Target: Phage protein, from Nostocaceae

Target sequence: MQIKTITYKRIFNAGSYESKHLEMFAEIFEGEDAEEAASRLMEKVERKVREDASQQIESEISQLKQELHDLKKEVERLKAEKDELAGAEEPNPDDIPFDSSTTSNELGNF

Starting binder, 82 residues: NHHRRYDQRELAIRLGGARLRLVQDADGNVTAEFRGDPSLDDLRSLADAIRAARRVGFDDRAMARAMRLLARAYIRAVEAQQ

In silico complex, binder last:
């Protein structure tokens, strides 16, 4: 009796600096079709590769959506800050004090 | 989102006292190794299994290398049966 085996392995990029290894092994018994066994084994591995790639893409999309949300909140905060400055006086980079300045109060009759 | 491409396929088959190993990386570089003197029937089974490999992304270069090795083994098997 001769031992018949098939191994199929994929090594692929799971991220910027890491690789992922997926490997499956099958024994083929007398009377089995080697082409069909190889096809089944290789397709099993490829399906898992596609599944893992899809999960990675979904994770990246989630991260980008969170970053977009955070950026939108920052834009809204800055617009509100601008509107407060516009209500007090016309904004000027030199006239926007982060502390009170007596000299700026002298010009506060803008 | 693919900063560095790395993608390699490796198929290894033991059949009838023969071993075939076929590797192809993302750049298309092929390593193909064959060992043994299987029967003609076993060589046909190996060829069929290798044809299936094309369906999962081994390209023409990999297929040519593997089939060349099998063709040489086929000739040896025919000569041994004379």

The structures and binding outcomes described here are all computed estimates, which only experiments could confirm.

## Candidate 1: R5F + D7E + D48R

How does R5F + D7E + D48R look for binding, with two replacements in the loop near the binder's start and one on its first helix?

Unremarkable: predicted binding is about the same, so the parent sequence stays as it is. In the parent, R5 has no lasting contact with the target, D7 forms a salt bridge with the target's R10, and D48 sits close to the target's E35, negative beside negative. In the candidate, F5 rests against the target's N13 and G15, E7 gives up the salt bridge and lies against F12, and R48 lies against E35. The new contacts may simply offset the lost ion pair.

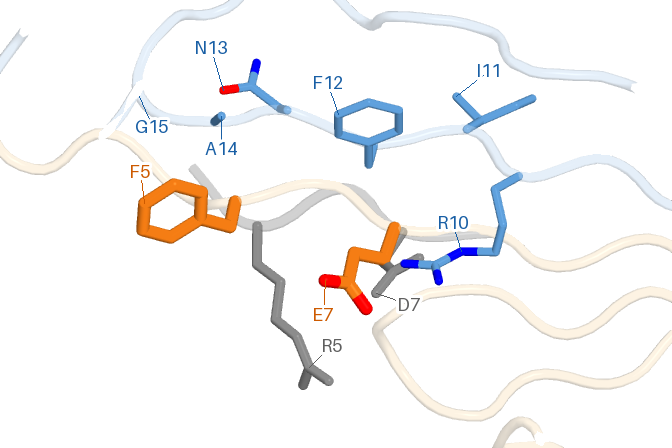
Close-up of R5F and D7E, with the old side chains in gray, the new ones in orange and the target's residues, including R10, F12 and N13, in blue. Dashes in these pictures mark polar contacts in a single prediction; the description keeps to bonds found in a majority of the models.

## Candidate 2: R4Y + R14N + A52Y

Would R4Y + R14N + A52Y be a step backward for this binder?

Yes, binding is predicted to worsen, and the replacements are dropped. R4, in the opening loop, only grazes the target's N13. R14, on the first strand, pairs backbone to backbone with the target's T5. A52, on the first helix, lightly touches E35, S39 and M42. In the candidate, none of the three new residues can be placed reliably against the target. Tyrosine is much larger than alanine, so crowding at position 52 may contribute, but the three changes are not separated.

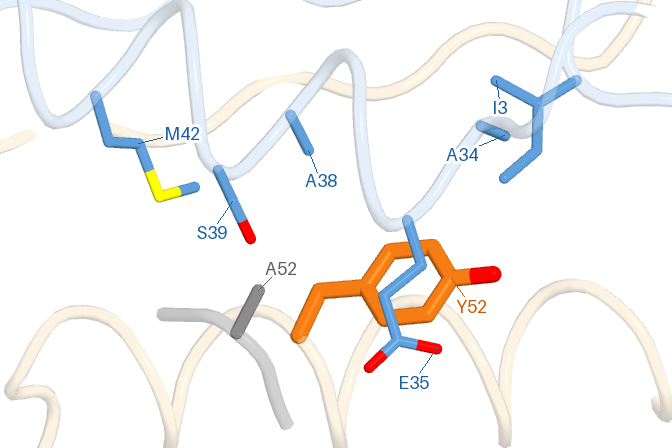
Close-up of A52Y beside the target's E35, A38, S39 and M42.

## Candidate 3: A12T + L15V

Does A12T + L15V, a pair of replacements on the first strand, bring about stronger binding than that of the parent sequence?

Yes, stronger binding is predicted, and both replacements are carried forward. Their direct contacts hardly change: residue 12 still pairs through its backbone with the target's T7, and residue 15 still lies against K4. Elsewhere, A52 now rests on the target's E35 and D48 is no longer crowded against that same acid, while Y6 loses a backbone hydrogen bond with N13. Threonine and valine both branch close to the backbone, a shape that generally suits strands, so a better-formed strand is a possible reason. Which replacement matters more is unknown.

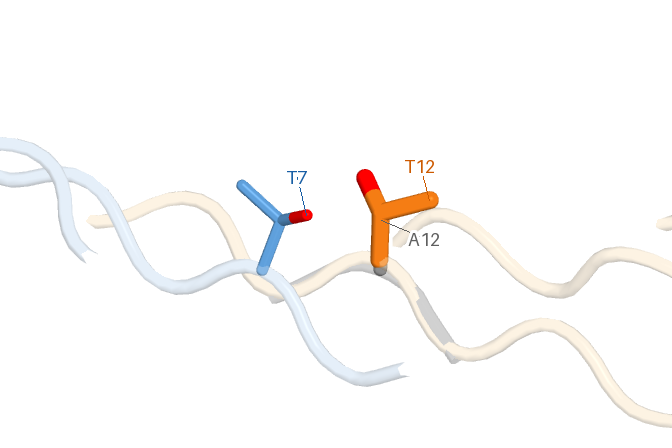
Close-up of A12T beside the target's T7.

## Candidate 4: E10K + R55S

Would you expect E10K + R55S to help this binder engage the target?

No, it is predicted to hinder engagement, so the parent sequence is kept. On the first strand, residue 10 keeps its backbone pairing with the target's K9, but the new lysine also lies against K9 and I11, bringing one positive side chain up to another. On the first helix, R55 forms salt bridges with the target's E35 and E36 and a hydrogen bond with S39; S55 keeps only a faint touch on S39. The lost charge pairing is a plausible cause, though E10K could share the blame.

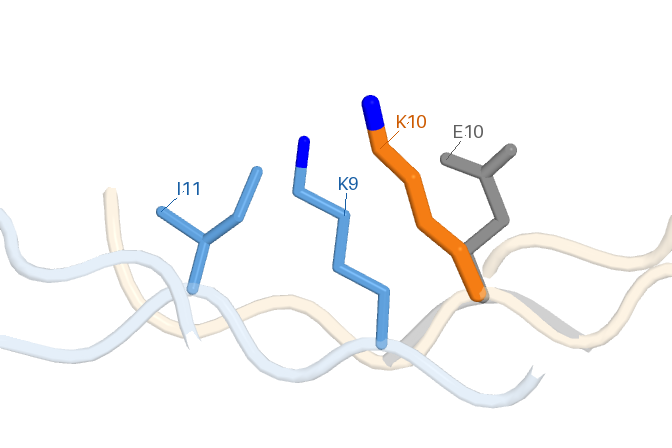
Close-up of E10K beside the target's K9 and I11.

## Candidate 5: Q8F + R9Q + D42I

How does Q8F + R9Q + D42I look for binding?

Poor; binding is predicted to deteriorate sharply, and none of the three is kept. In the parent, Q8 on the first strand pairs with the target's I11 through its backbone and also lies against it. Its neighbor R9 rests on Y8 and forms a salt bridge with E46, despite sitting near the like-charged R10. D42, on the first helix, leans on Q2. All three new residues lack a dependable position at the interface. R9Q removes the charge that answers E46, which may be part of the loss, but the replacements came together.

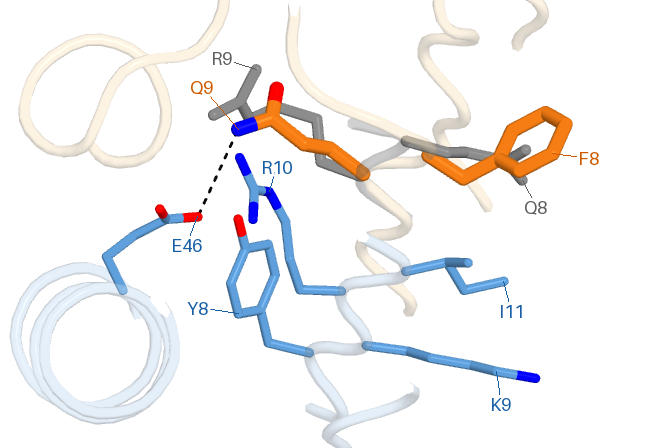
Close-up of Q8F and R9Q beside the target's Y8, K9, R10, I11 and E46.

## Candidate 6: D48R + Y74R

Would D48R + Y74R be a step backward for this binder, given that the first sits on the helix facing the target and the second on the other helix?

No, a step forward: binding is predicted to improve, and both replacements join the parent sequence. D48 makes only weak contact with the target's A34 and E35. R48 instead forms salt bridges with D33 and E35, and nearby A49 settles against A34. Swapping a negative charge for a positive one beside two acids is the likeliest reason. Residue 74 has no steady target contact before or after, so any contribution from Y74R cannot be read from the interface.

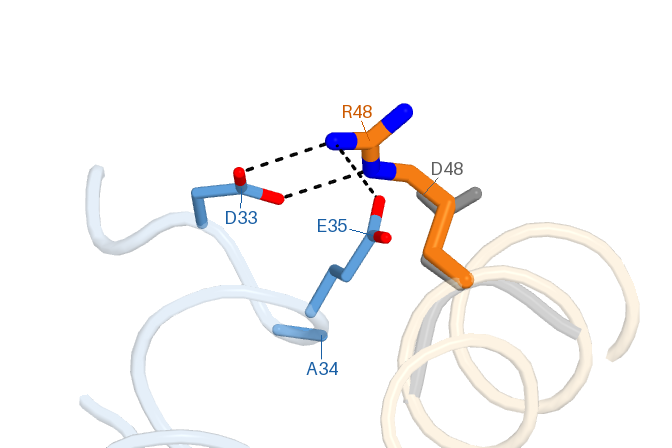
Close-up of D48R beside the target's D33, A34 and E35.

## Candidate 7: Q8N + I13L + V15E

Does Q8N + I13L + V15E, three replacements along the first strand, bring about stronger binding than that of the parent sequence?

No, predicted binding weakens greatly, and the parent sequence is unchanged. The local picture looks milder than that. N8 keeps its backbone hydrogen bonds to the target's R10 and I11 but no longer lies against I11. L13 still rests on I6, and E15 even gains a salt bridge with K4. Meanwhile, G16 loses its backbone pairing with I3, and R48 loses its salt bridge with E35. These losses may contribute, yet the contacts do not fully account for so large a drop. A new salt bridge is clearly no guarantee of a better prediction.

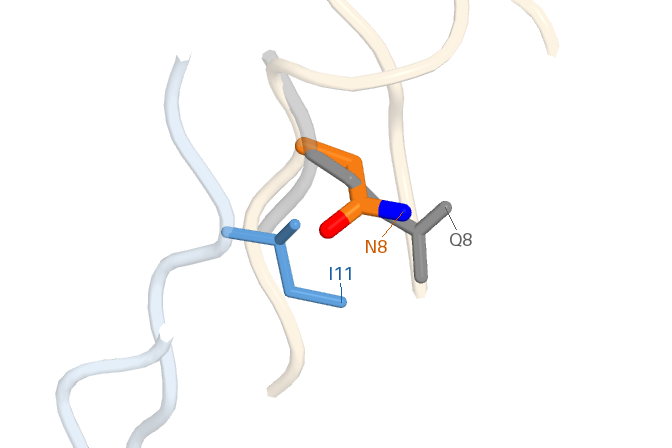
Close-up of Q8N beside the target's I11.

## Candidate 8: R14K + A49S + R51I

Would you expect R14K + A49S + R51I to help this binder engage the target?

No, it is expected to hinder engagement, and the replacements are set aside. K14 keeps the strand's backbone pairing with the target's T5. On the first helix, S49 trades its contact with A34 for a hydrogen bond to K4. R51 had both lain against E35 and formed a salt bridge with it, whereas I51 scarcely reaches it. Isoleucine cannot answer an acid's charge, so R51I is a reasonable suspect, though not an isolated one. G16 also loses its backbone pairing with I3.

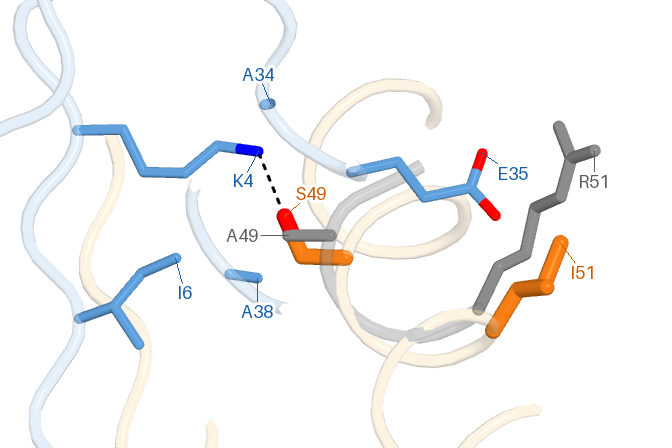
Close-up of A49S and R51I beside the target's K4, A34, E35 and A38.

## Candidate 9: R5F + D7E + S45I

How does R5F + D7E + S45I look for binding, now that the two loop replacements return with a new partner on the first helix?

Promising: binding is predicted to improve, and all three are carried forward. F5 gains contact with the target's A14. E7 exchanges D7's salt bridge with R10 for contact with F12. I45 gives up a hydrogen bond to K4 but still lies against it. Added nonpolar surface from F5 and I45 may help. R5F and D7E made no clear difference in the first candidate, but the background has changed since then, so the gain cannot be pinned on S45I.

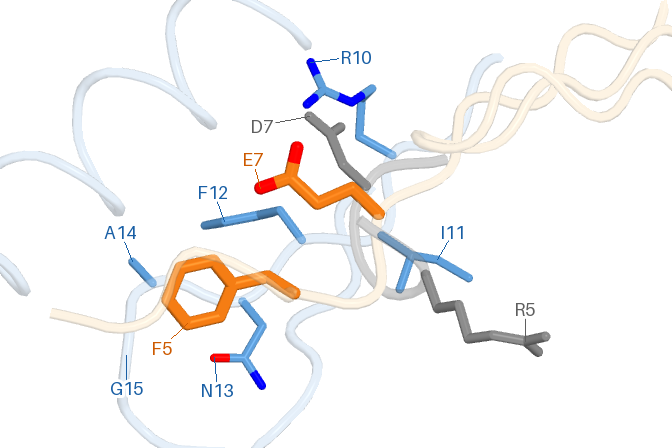
Close-up of R5F and D7E beside the target's R10, I11, F12, N13, A14 and G15.

## Candidate 10: I13K + G16V + A52S

Would I13K + G16V + A52S be a step backward for this binder?

Yes, binding is predicted to worsen severely, so the parent sequence stands. I13, on the first strand, has only a light touch on the target's T5. G16, in the loop just after it, pairs through its backbone with I3. A52, on the first helix, sits against A38 and S39. None of the three new residues keeps a trustworthy placement. Losing the G16 pairing and the A52 contact could both matter, but the combination does not show which replacement does the damage.

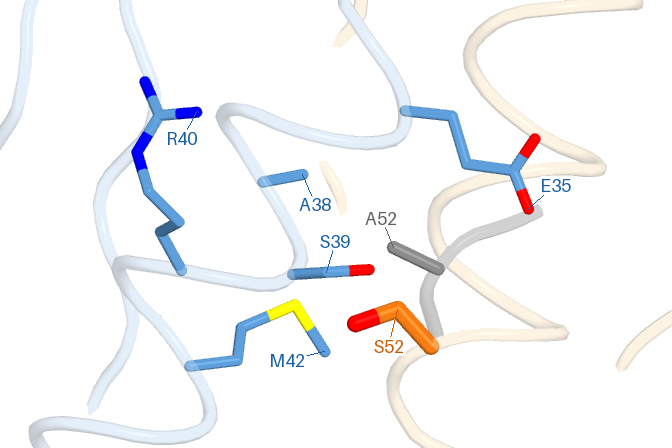
Close-up of A52S, with the candidate laid onto the earlier design's pose, beside the target's E35, A38, S39 and M42.

## Candidate 11: R4H + R65L

Does R4H + R65L bring about stronger binding than that of the parent sequence?

No; predicted binding roughly matches it, and the parent sequence is retained. R4, in the opening loop, makes no steady contact, and H4 merely grazes the target's N13. Position 65, on the second helix, stays away from the target throughout. R55 also loses its salt bridge with E35 without a clear penalty. Perhaps other arginines nearby keep that acid satisfied.

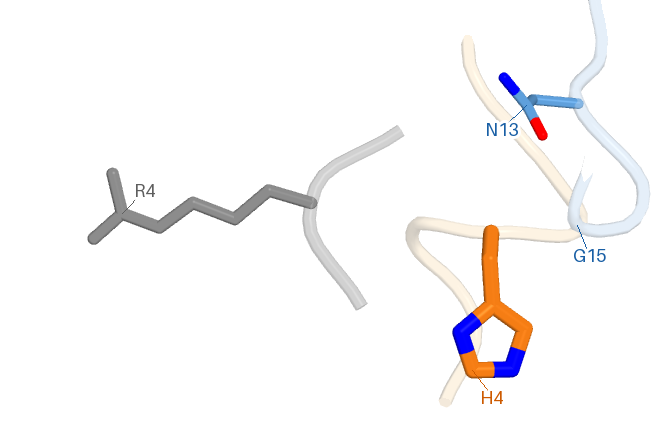
Close-up of R4H, with the old binder laid onto the new pose, beside the target's N13 and G15.

## Candidate 12: A26S + T31A + E79R

Would you expect A26S + T31A + E79R to help this binder engage the target?

No, engagement seems unaffected in the prediction, and the replacements are not adopted. They fall in a loop, on the third strand and on the second helix, and none of the positions has steady target contact before or after. That distance probably explains the flat result. Y6 gains backbone hydrogen bonding with the target's N13, with no clear benefit.

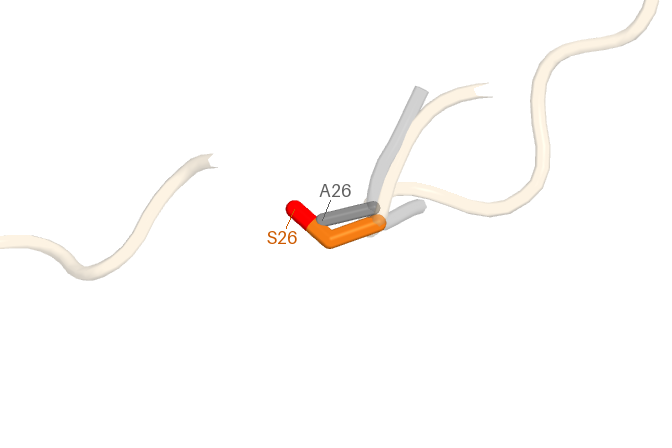
Close-up of A26S, with no target residue near enough to be drawn.

## Candidate 13: T31A + I50L + I75R

How does T31A + I50L + I75R look for binding?

Unremarkable, with predicted binding about unchanged and the parent sequence kept. T31A appears again, now with I50L on the first helix and I75R on the second. None of these residues touches the target steadily in either version. Even I75R, which turns a greasy side chain into a charged one, leaves the result level, as might be expected away from the interface.

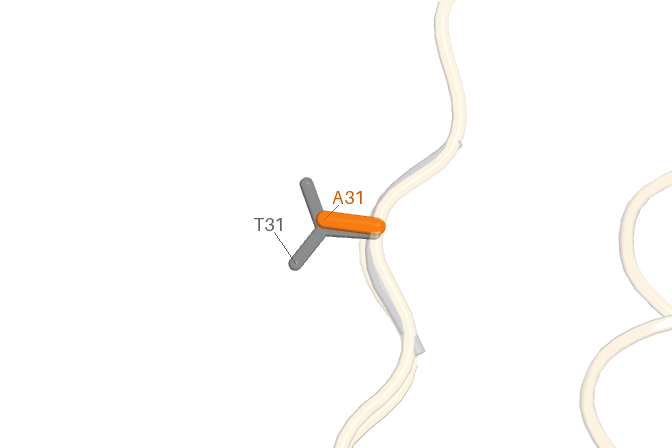
Close-up of T31A, with no target residue near enough to be drawn.

## Candidate 14: S39T + E79R

Would S39T + E79R be a step backward for this binder?

No, more like standing still: predicted binding is about the same, and neither replacement is taken up. The binder's own S39 lies in a loop and E79 on the second helix, both without steady target contact before or after. S39T is also a small change, adding bulk while keeping the hydroxyl group.

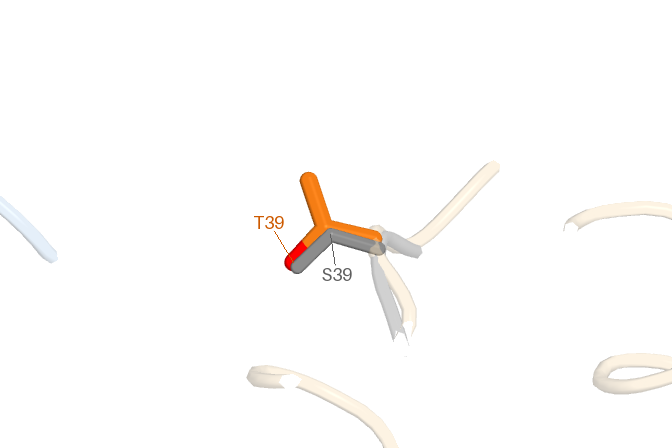
Close-up of S39T, with no target residue near enough to be drawn.

## Candidate 15: E7M + R9D

Does E7M + R9D bring about stronger binding than that of the parent sequence?

No, binding is predicted to weaken drastically, and the parent sequence stays. E7 lies against the target's F12. R9 is busier, touching Y8, hydrogen bonding to it and forming a salt bridge with E46. Neither M7 nor D9 has a reliable position in the modelled complex. R9D would set a negative charge where the target offers E46, a likely source of trouble, although E7M changes at the same time.

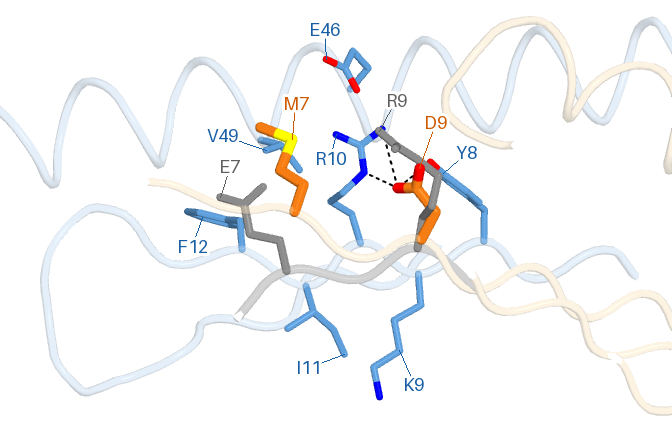
Close-up of E7M and R9D beside the target's Y8, R10, F12 and E46.

## Candidate 16: A49Q + V56A

Would you expect A49Q + V56A, both on the first helix, to help this binder engage the target?

No, it is predicted to hinder engagement badly, and both are rejected. Q49 still lies against the target's A34. V56 spans Y8, M42 and E46; A56 keeps the first two, gains a backbone hydrogen bond to Y8 and loses E46. Alanine's smaller side chain offers less contact surface, which may weaken this spot. R48 also loses its salt bridge with E35, and V15 its contact with K4, so the harm reaches beyond the replaced residues.

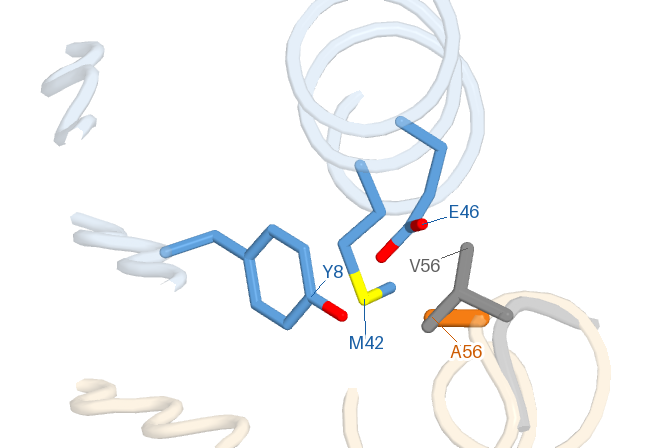
Close-up of V56A beside the target's Y8, M42 and E46.

## Candidate 17: A18G + I50L

How does A18G + I50L look for binding?

Unremarkable, with predicted binding about unchanged, so the parent sequence is not altered. A18 is on the second strand and I50 on the first helix, and neither meets the target steadily before or after. V15 loses its contact with the target's Q2, apparently at little cost. I50L has now been part of two level results.

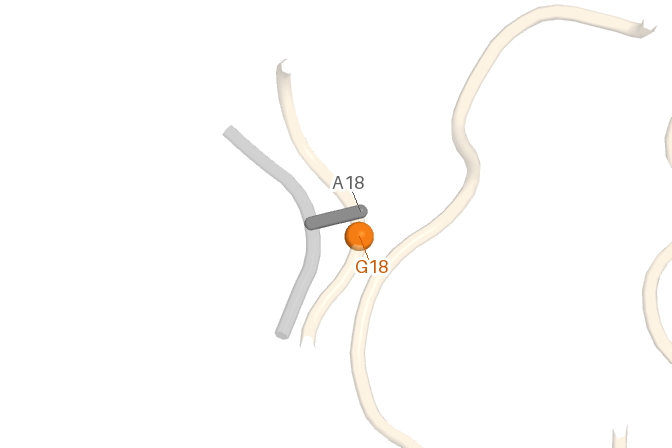
Close-up of A18G, with no target residue near enough to be drawn.

## Which sequence comes out on top?

The best is the parent sequence left by the ninth candidate, carrying R5F + D7E + A12T + L15V + S45I + D48R + Y74R. Its predicted binding is far better than the starting binder's.

Final binder: NHHRFYEQRELTIRVGGARLRLVQDADGNVTAEFRGDPSLDDLRILARAIRAARRVGFDDRAMARAMRLLARARIRAVEAQQ

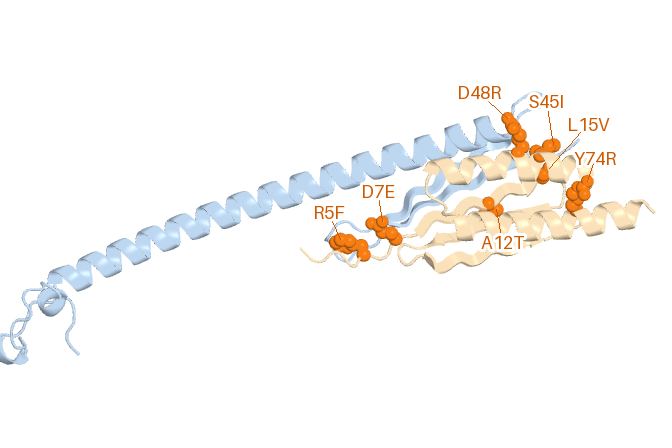
The whole final complex, with the target in pale blue, the binder in pale orange and the side chains that differ from the start as orange spheres.

## What does this target want from a binder?

The predictions favor a first strand that pairs with the target's own strand. Binder residues 8, 10, 12, 14 and 16 do this through their backbones, along the target from I11 back to I3. T12 and V15 arrived together in an improvement. Changes at Q8, I13, R14 and G16 appeared only in candidates that lost ground, always in company, so caution is sensible there.

They also favor positive side chains facing the target's acids. R48 meets D33 and E35, R51 meets E35, and R9 meets E46. Both candidates that replaced R9 fell sharply. R55 is less certain: a candidate with R55S did worse, yet another lost R55's salt bridge with no clear cost.

Between these charges, the first helix seems to want compact, nonpolar side chains. A49 and A52 sit against the target's A34, A38 and S39, and every candidate that replaced either one lost ground, whether the newcomer was large or small. V56 covers Y8 and M42, and shrinking it accompanied a large drop. I45, F5 and E7 belong to a combination that helped, without proof of what each adds.

What to avoid, then, is a negative charge facing E35 or E46, a positive one pushed toward K9, and several changes at once along the pairing strand. Positions away from the target, such as 18, 26, 31, 50, 75 and 79, tolerated the replacements tried, but none of those brought a predicted gain.